The target was a bacterial D-aminoacyl-tRNA deacylase.

Target sequence: MRALLQRVQGASVAIQGDTIASIGPGLLVFLGIKKGDTDDHVQYLAKKVLQCRLFVSDNQKMGQDIRQVGGEILVVSQFTLYGNCRKGNRPSFDDAAPPQQAEDLYRHFLSQLKGAYDRVQAGKFAANMQVSLTNDGPVTLLLEHP

Starting binder: SILLVPAKSSKGVTLTTTYNDNRGGYIVEVDIRVDGRSLTVRDEASRASERRARAFARRVERAARELGASAEVVLLFFDR

Modelled complex:
């Protein structure tokens, strides 16, 4: 399971020109689900998203997590995080989870975040989305488990 | 799919990126703002290739330099 994190001043998701989710300062999370991913992988990555110290306090320049700074989280499903191109021009998607399993684990990932923090928004699973963000920093982190 | 991710920038640079992931995770534009000045780098190609994505990243980095700043863009390749 992969989560690509970007620290943002703001981010939004639009479908056919209609904004369906928008956040201020916080984290944009692209979530990819692999074949063989489990609920335990969801729990691990959701915890890591909440506990990563990507924010700086004025006091000590210490790393703070998203909840300590009161930031918002926007989650976007990105199945293409498990695209694989082998030698030549023959891409393989065998590592990407089937759509129904990916949706179930994506919804579980959202449920884990929302159970621990109230400032969580999401795009629409498997929709054609326009994702806009303004970087803060920039800071980009790729989380993977196992 | 190809995702363009800003990795570094000089102070006072604001990068706003719009992704259109309806058919392959393609970047449509990057707005670069420095000290009230701005440049927009847009790619209108219907499909990204690695060569085009690298050329687009170089255009973003050049636009930052034209504004008297710096930006570094990293390509993350997510094959389909």
């Amino acid at each position: 399971m992969r989560a690509l994190l970007q620290r943002v001043q703001g981010a939004s998701v639009a479908i056919q020109g209609d904004t369906i989710a928008s956040i201020g300062p916080g984290l944009l999370v692209f979530l990819g689900i692999k074949k063989g991913d489990t609920d335990d992988h969801v729990q691990y990555l959701a915890k890591k998203v909440l506990q990563c110290r990507l924010f700086v306090s004025d006091n000590q320049k210490m790393g703070q997590d998203i909840r300590q700074v009161g930031g918002e989280i926007l989650v976007v499903s990105q199945f293409t995080l498990y695209g694989n191109c082998r030698k030549g021009n023959r891409p393989s998607f065998d590592d990407a989870a089937p759509p129904q399993q990916a949706e179930d684990l994506y919804r579980h990932f959202l449920s884990q975040l929302k159970g621990a923090y109230d400032r969580v928004q999401a795009g629409k699973f498997a929709a054609n989305m326009q994702v806009s963000l303004t970087n803060d920093g920039p800071v980009t982190l790729l989380l993977e488990h196992p | 799919s190809i995702l363009l991710v800003p990795a570094k920038s000089s102070k006072g640079v604001t990068l706003t990126t719009t992704y259109n992931d309806n058919r392959g995770g393609y970047i449509v534009e990057v707005d670069i703002r420095v000290d009230g000045r701005s440049l927009t780098v847009r790619d209108e190609a219907s499909r990204a290739s690695e060569r085009r994505a690298r050329a687009f990243a170089r255009r973003v980095e050049r636009a930052a330099r034209e504004l008297g700043a710096s930006a570094e863009v990293v390509l993350l390749f997510f094959d389909r």

Nothing was measured in the lab: every structure and outcome here is a computed prediction.

Trial 1 checked the binder loop edits Ser9Pro and Asp79Ser in silico; they looked like a large downgrade. Ser9 had grazed target Gly137 and Pro138, while Asp79 had rested against target Asn84 and hydrogen-bonded to the Cys85 backbone. The variant could not be placed reliably. Proline restricts the backbone and serine has less reach than aspartate, so either edit could have been responsible.

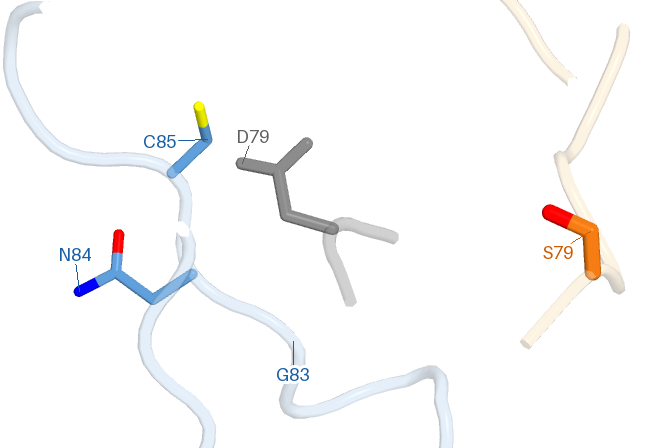
Asp79Ser on the earlier pose near target Gly83, Asn84 and Cys85, with the old side chain gray, the new one orange and target residues blue. In every panel, a dashed line is a polar contact in that particular model; a bond that most other predictions lack is treated as absent in the text.

For trial 2, Asn20Leu in the binder's second strand, the computed call was much worse. Asn20 had lightly touched target Met129 and Gln130, and with leucine no dependable complex emerged. Despite its sparse contacts, this position may have needed a polar side chain.

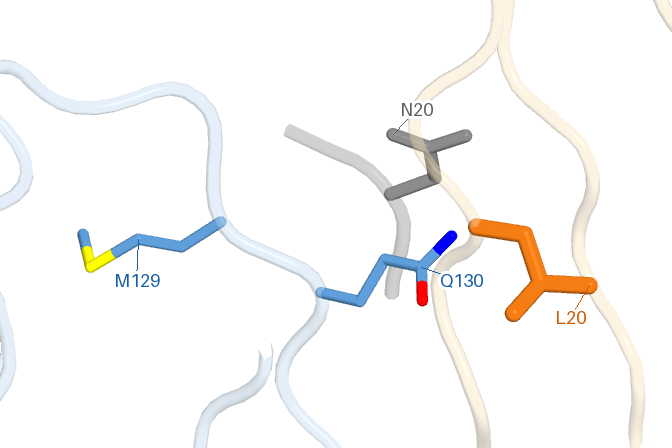
Asn20Leu on the earlier pose, beside target Met129 and Gln130.

All told, trial 3's Ile2Leu variant was predicted to bind more strongly. Neither side chain at this first-strand position held a steady target contact, but binder Phe78 gained a backbone hydrogen bond to target Arg2. The benefit was probably indirect, and this design became the incumbent.

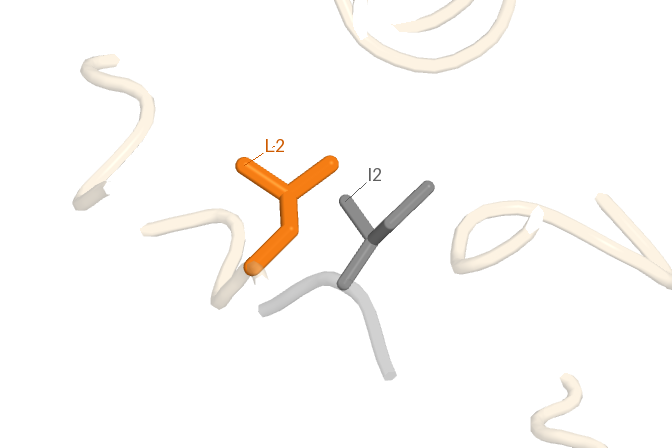
Ile2Leu, with no target residue near enough to draw.

Trial 4 paired Ala7Val in the first strand with Phe78Val in the fifth, and predicted binding was about flat. Binder position 7 only brushed target Pro138, before and after. Phe78 had lain against target Arg2, Leu81 and Leu142, whereas the smaller valine made glancing contacts and lost the backbone bond to Arg2. The contacts did not explain why this cost so little. Neither edit was kept.

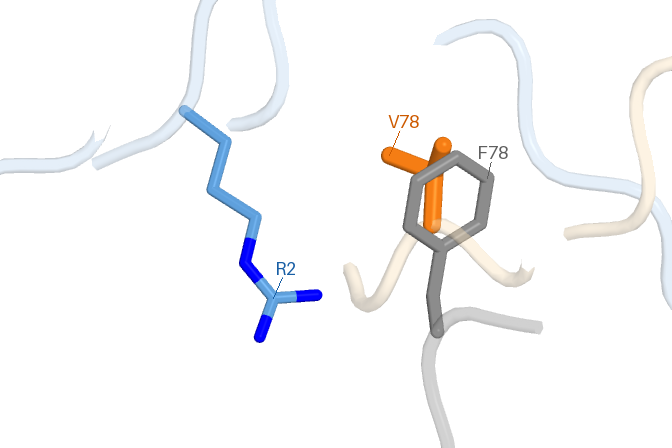
Phe78Val near target Arg2, with the old binder laid onto the new pose.

Trial 5 checked Pro6Asp, Lys8Asp, Leu15Val and Asn20Gln; together they looked like a large predicted upgrade. In the first strand, Pro6 had simply rested on target Pro138. Asp6 kept that contact and added hydrogen bonds to target Asn135 and Thr140 and to the backbone of Val139 and Thr140. In the following loop, Asp8 sat more firmly on target Pro138 than lysine had. In the second strand, Val15 preserved the backbone pairing with target Asn135, and Gln20 made only light contacts.

The pose shifted: binder Val5 gained backbone bonds to target Gln6 and Asn135, while Phe78 lost its bond to target Arg2. Replacing proline frees a backbone NH, and a carboxylate can accept several hydrogen bonds, so Asp6 was a plausible contributor, though it was not tested alone. All four edits entered the incumbent.

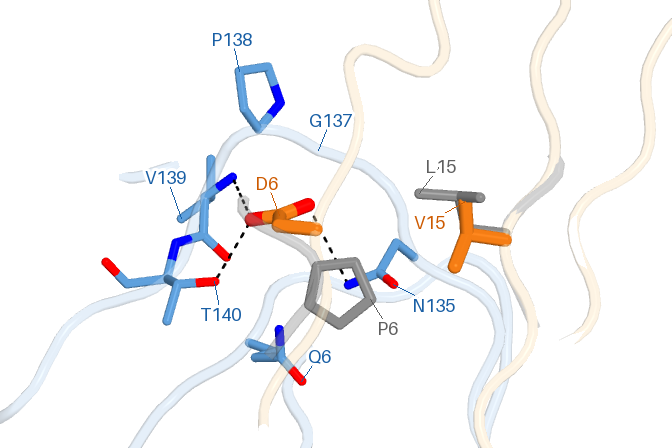
Pro6Asp and Leu15Val among target Gln6, Asn135, Pro138, Val139 and Thr140.

In trial 6, Leu2Phe with Asp8Met drew a computed call of much worse. Phe2 pressed against target Thr80 and Leu81, which leucine had only skimmed, and Met8 covered target Gly137 as well as Pro138. However, binder Ser9 lost its hydrogen bonds to target Gly137, and Val5 its bond to target Asn135, although Ala7 gained one there. The added bulk may have disturbed the backbone fit.

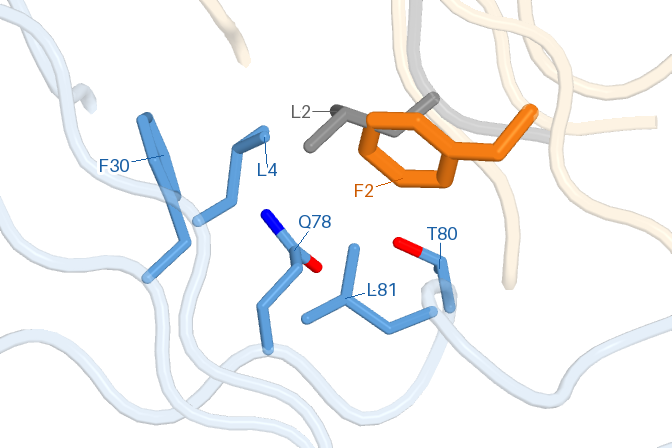
Leu2Phe near target Leu4, Phe30, Thr80 and Leu81.

The Thr16Phe variant of trial 7 was expected to bind far more weakly. Thr16, in the second strand, had hydrogen-bonded to target Thr134, and the variant had no trustworthy placement. Phenylalanine has no hydroxyl and needs much more room, either of which could have unsettled the paired strands.

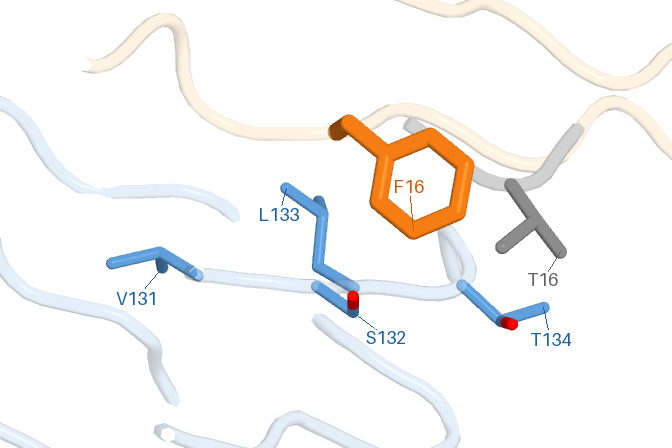
Thr16Phe on the earlier pose, alongside target Val131 through Thr134.

For trial 8's Ser1Thr, Asp8Phe, Thr17Asp and Ala48Val, predicted binding was sharply down. Binder loop residues Ser1 and Ala48 had been marginal contacts, Asp8 had leaned on target Pro138, and Thr17 had paired its backbone with target Leu133. No convincing complex remained. Aspartate favors strands less than threonine does, but the loss could not be assigned to one edit.

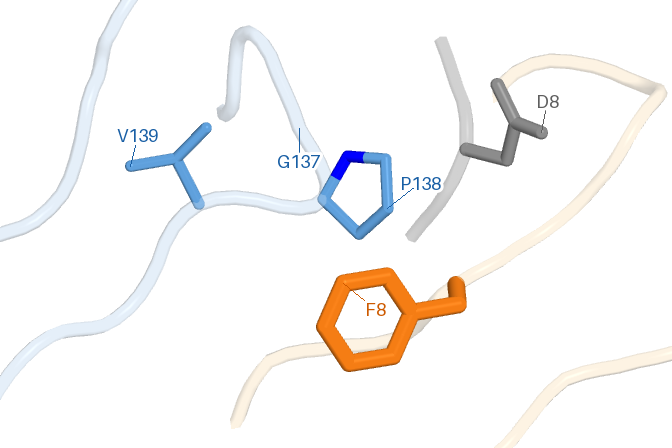
Asp8Phe on the earlier pose, near target Gly137, Pro138 and Val139.

Trial 9 checked Leu4Val and Phe78Val in silico; the pair looked like an upgrade. In the binder's first strand, position 4 traded contact with target Leu4 for contact with target Gln6. Val78 retained target Leu142 but gave up Arg2 and Leu81, and binder Asn22 settled against target Asn128. Valine's preference for strands may have helped. Phe78Val had also appeared in the neutral trial 4, but with a different partner and background, so the credit stayed shared. Both edits were carried forward.

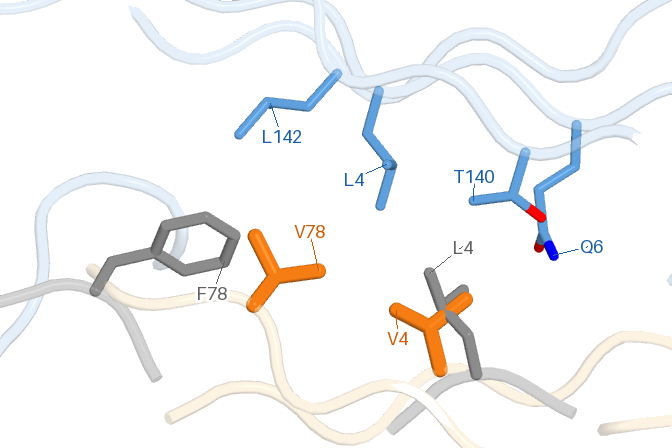
Leu4Val and Phe78Val near target Leu4, Gln6, Thr140 and Leu142, with the old binder laid onto the new pose.

For Val5Leu in trial 10, the computed call was much worse. This first-strand valine had made backbone bonds to target Gln6 and Asn135, and the variant could not be positioned with confidence. Leucine offers the same backbone groups, so its longer, differently branched side chain was the likely problem.

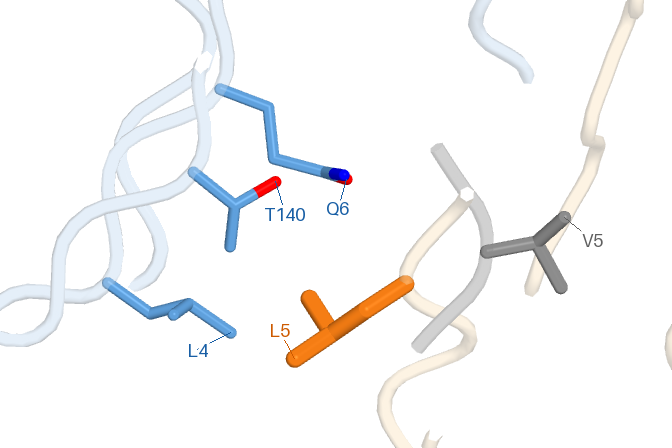
Val5Leu on the earlier pose, near target Leu4, Gln6 and Thr140.

All told, trial 11's variant, Asp6Gln with the loop edit Gly24Asp, was predicted to bind much more weakly. Gln6 still touched target Pro138 and bonded to Thr140, but lost the bonds to Asn135 and the Val139 backbone. Its neighbors Val5 and Ala7 lost backbone bonds too. Asp24 grazed target Pro91 and Phe93, where glycine had grazed Thr80. A longer, neutral amide seemed a poor substitute for aspartate, although removing glycine could also have mattered.

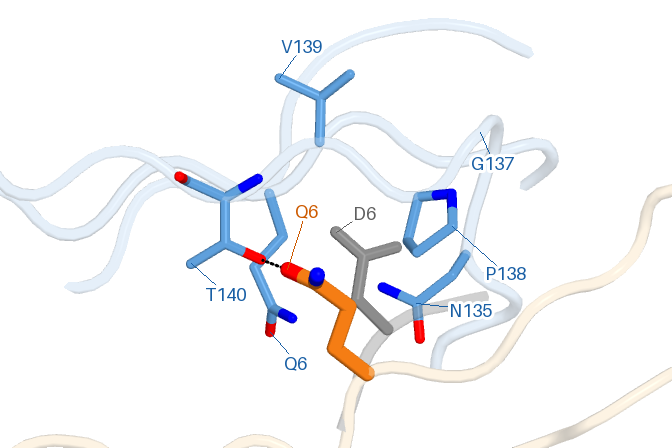
Asp6Gln among target Gln6, Asn135, Pro138, Val139 and Thr140.

Trial 12 combined Val5Leu with Ala48Pro, and modelled binding was far down. This time Leu5 kept the backbone bonds to target Gln6 and Asn135, and Pro48 brushed target Cys85 and Asn89, where alanine had made no lasting contact. Farther away, binder Gln20 and Asp21 lost their bonds to target Met129. Leucine could therefore pair locally, but perhaps at a cost to the overall fit.

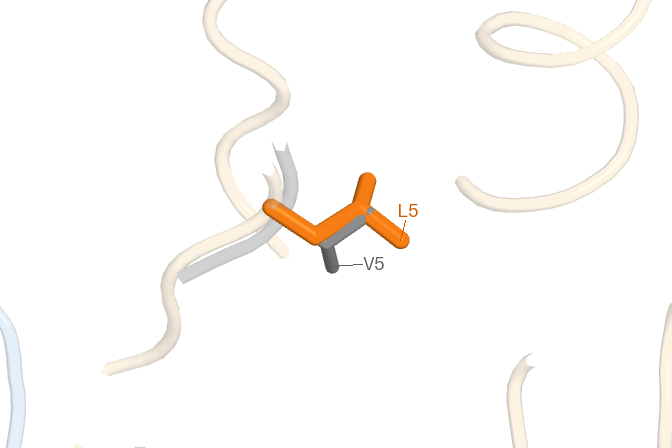
Val5Leu, with no target residue close enough to show.

Trial 13 checked the loop edit Ser49Phe; it looked like a large predicted downgrade. Neither residue touched the target consistently, yet the pose moved. Binder Gln20 lost its bond to target Met129, Asn22 left target Asn128, and Leu76 slid from target Thr140 to Leu4. The contacts did not reveal how the ring caused this.

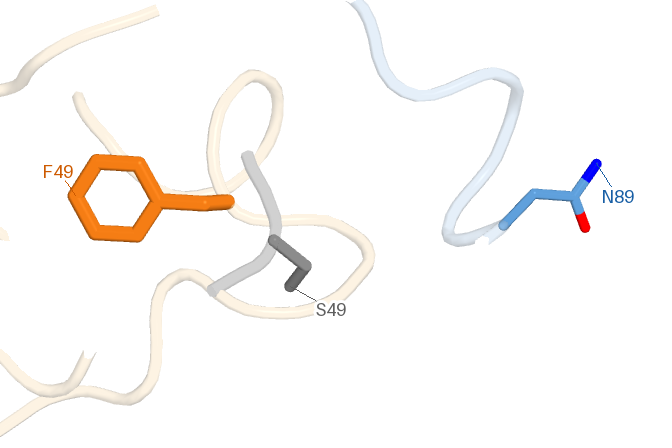
Ser49Phe near target Asn89.

In trial 14, Ala7Val, Ser10Ala, Gln20Leu and Arg23Leu received a computed call of much worse. Leu20 lay against target Gln130 instead of bonding to the Met129 backbone, and the loop residue Leu23 found new contacts with target Ala126, Ala127 and Asn128. Ala10 lost serine's faint touch on target Gly137. Backbone pairing also disappeared between binder positions 7 and 9 and target Gly137, and between Asp21 and target Met129. Extra nonpolar contact apparently could not repay the missing hydrogen bonds.

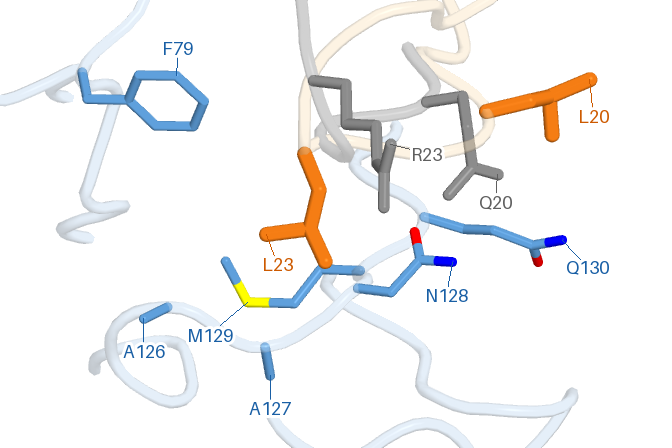
Gln20Leu and Arg23Leu near target Phe79 and Ala126 through Gln130.

Trial 15's variant, with Asp6Lys, Asp8Ala, Ser9Ile and Val78Phe, was expected to bind far more weakly, and it yielded no reliable arrangement. Lysine could not accept hydrogen bonds as Asp6 had, and isoleucine lacked the hydroxyl of Ser9, a residue that had bonded to target Asp136 and Gly137. The edits also changed the residues facing target Pro138 and Leu142, leaving the cause unresolved.

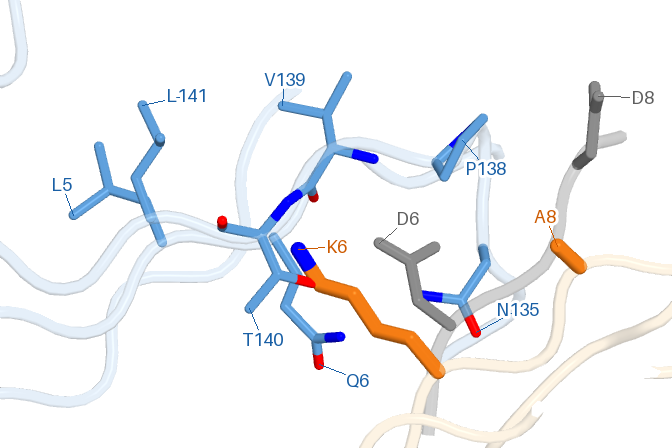
Asp6Lys and Asp8Ala on the earlier pose, near target Asn135, Pro138, Val139 and Thr140.

For Leu2Gln, Asp8Glu, Ser9Asp and Asn22Asp in trial 16, predicted binding was steeply down. Leu2 had skimmed target Leu4 and Leu81, Asp8 had met target Pro138, and Asn22 had met target Asn128. The variant found no credible pose. One possible cause was charge repulsion, since Asp9 replaced a serine that had bonded to target Asp136.

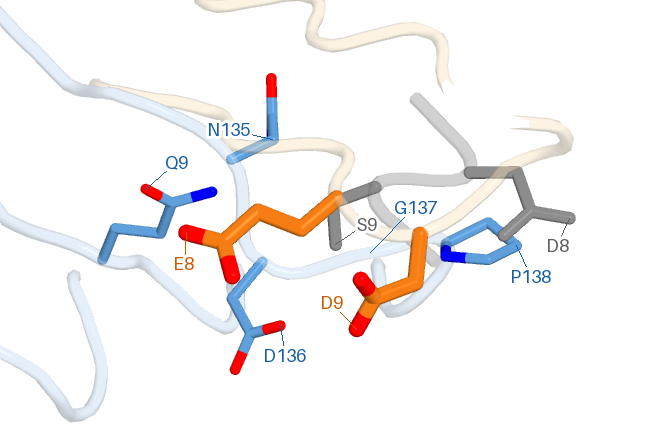
Ser9Asp and Asp8Glu on the earlier pose, near target Gln9 and Asn135 through Pro138.

Trial 17 checked Asp6Asn, Gln20Val, Asp21Arg and Arg23Gln in silico; they looked like a large downgrade. Asn6 kept aspartate's size but not its charge, and Val20 lacked glutamine's amide. Arg21 reversed the charge of a loop residue that had bonded to target Gln78 and paired with Met129, while Arg23 had had no steady contact to lose. With no dependable complex, these effects could not be separated.

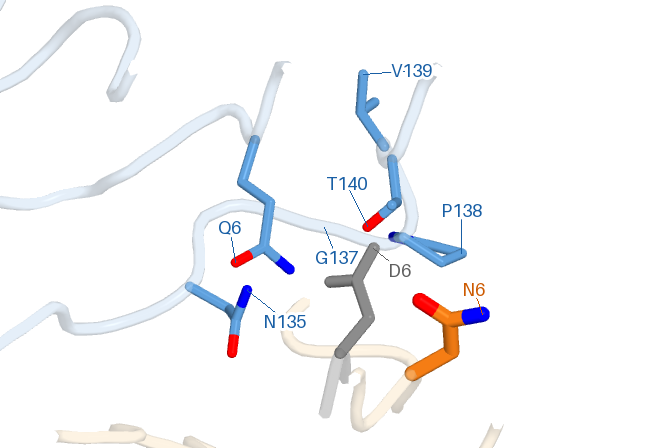
Asp6Asn on the earlier pose, among target Gln6, Asn135, Pro138, Val139 and Thr140.

The best design overall came from trial 9 and carried Ile2Leu, Leu4Val, Pro6Asp, Lys8Asp, Leu15Val, Asn20Gln and Phe78Val. It was predicted to bind far better than the start, with a confidently modelled interface.

Final binder: SLLVVDADSSKGVTVTTTYQDNRGGYIVEVDIRVDGRSLTVRDEASRASERRARAFARRVERAARELGASAEVVLLFVDR

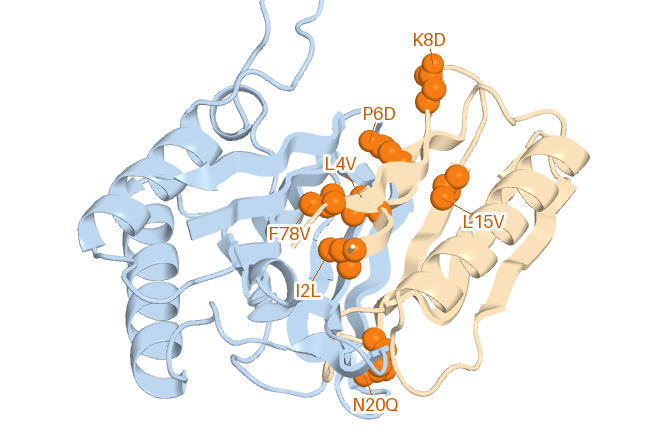
The whole final complex, with the target pale blue, the binder pale orange and the changed side chains as orange spheres.

The predictions favored a binder that matched this target's backbone along two stretches. In one, binder residues 15 to 21 ran along target Asn135 to Met129. This stretch used small, polar threonines at 16 and 18 for bonds to target Thr134 and Ser132, aromatic Tyr19 against target Phe30 and Leu133, and polar Gln20 and Asp21 at its end. In the other, binder residues 4 to 9 met target Gln6 and Asn135 to Thr140. There the favored set was compact valines at 4 and 5, short carboxylates at 6 and 8, and small Ala7 and Ser9. Binder Leu76 and Val78 added nonpolar contact with target Thr140 and Leu142, and leucine was preferred to isoleucine at position 2.

The predictions argued against leucine at binder position 5 or 20 and phenylalanine at 16 or 49. Replacing Asp6, Asp8 or Ser9 also fared badly, though always alongside other edits. Above all, they disfavored gaining nonpolar contact at the expense of the interface's hydrogen bonds.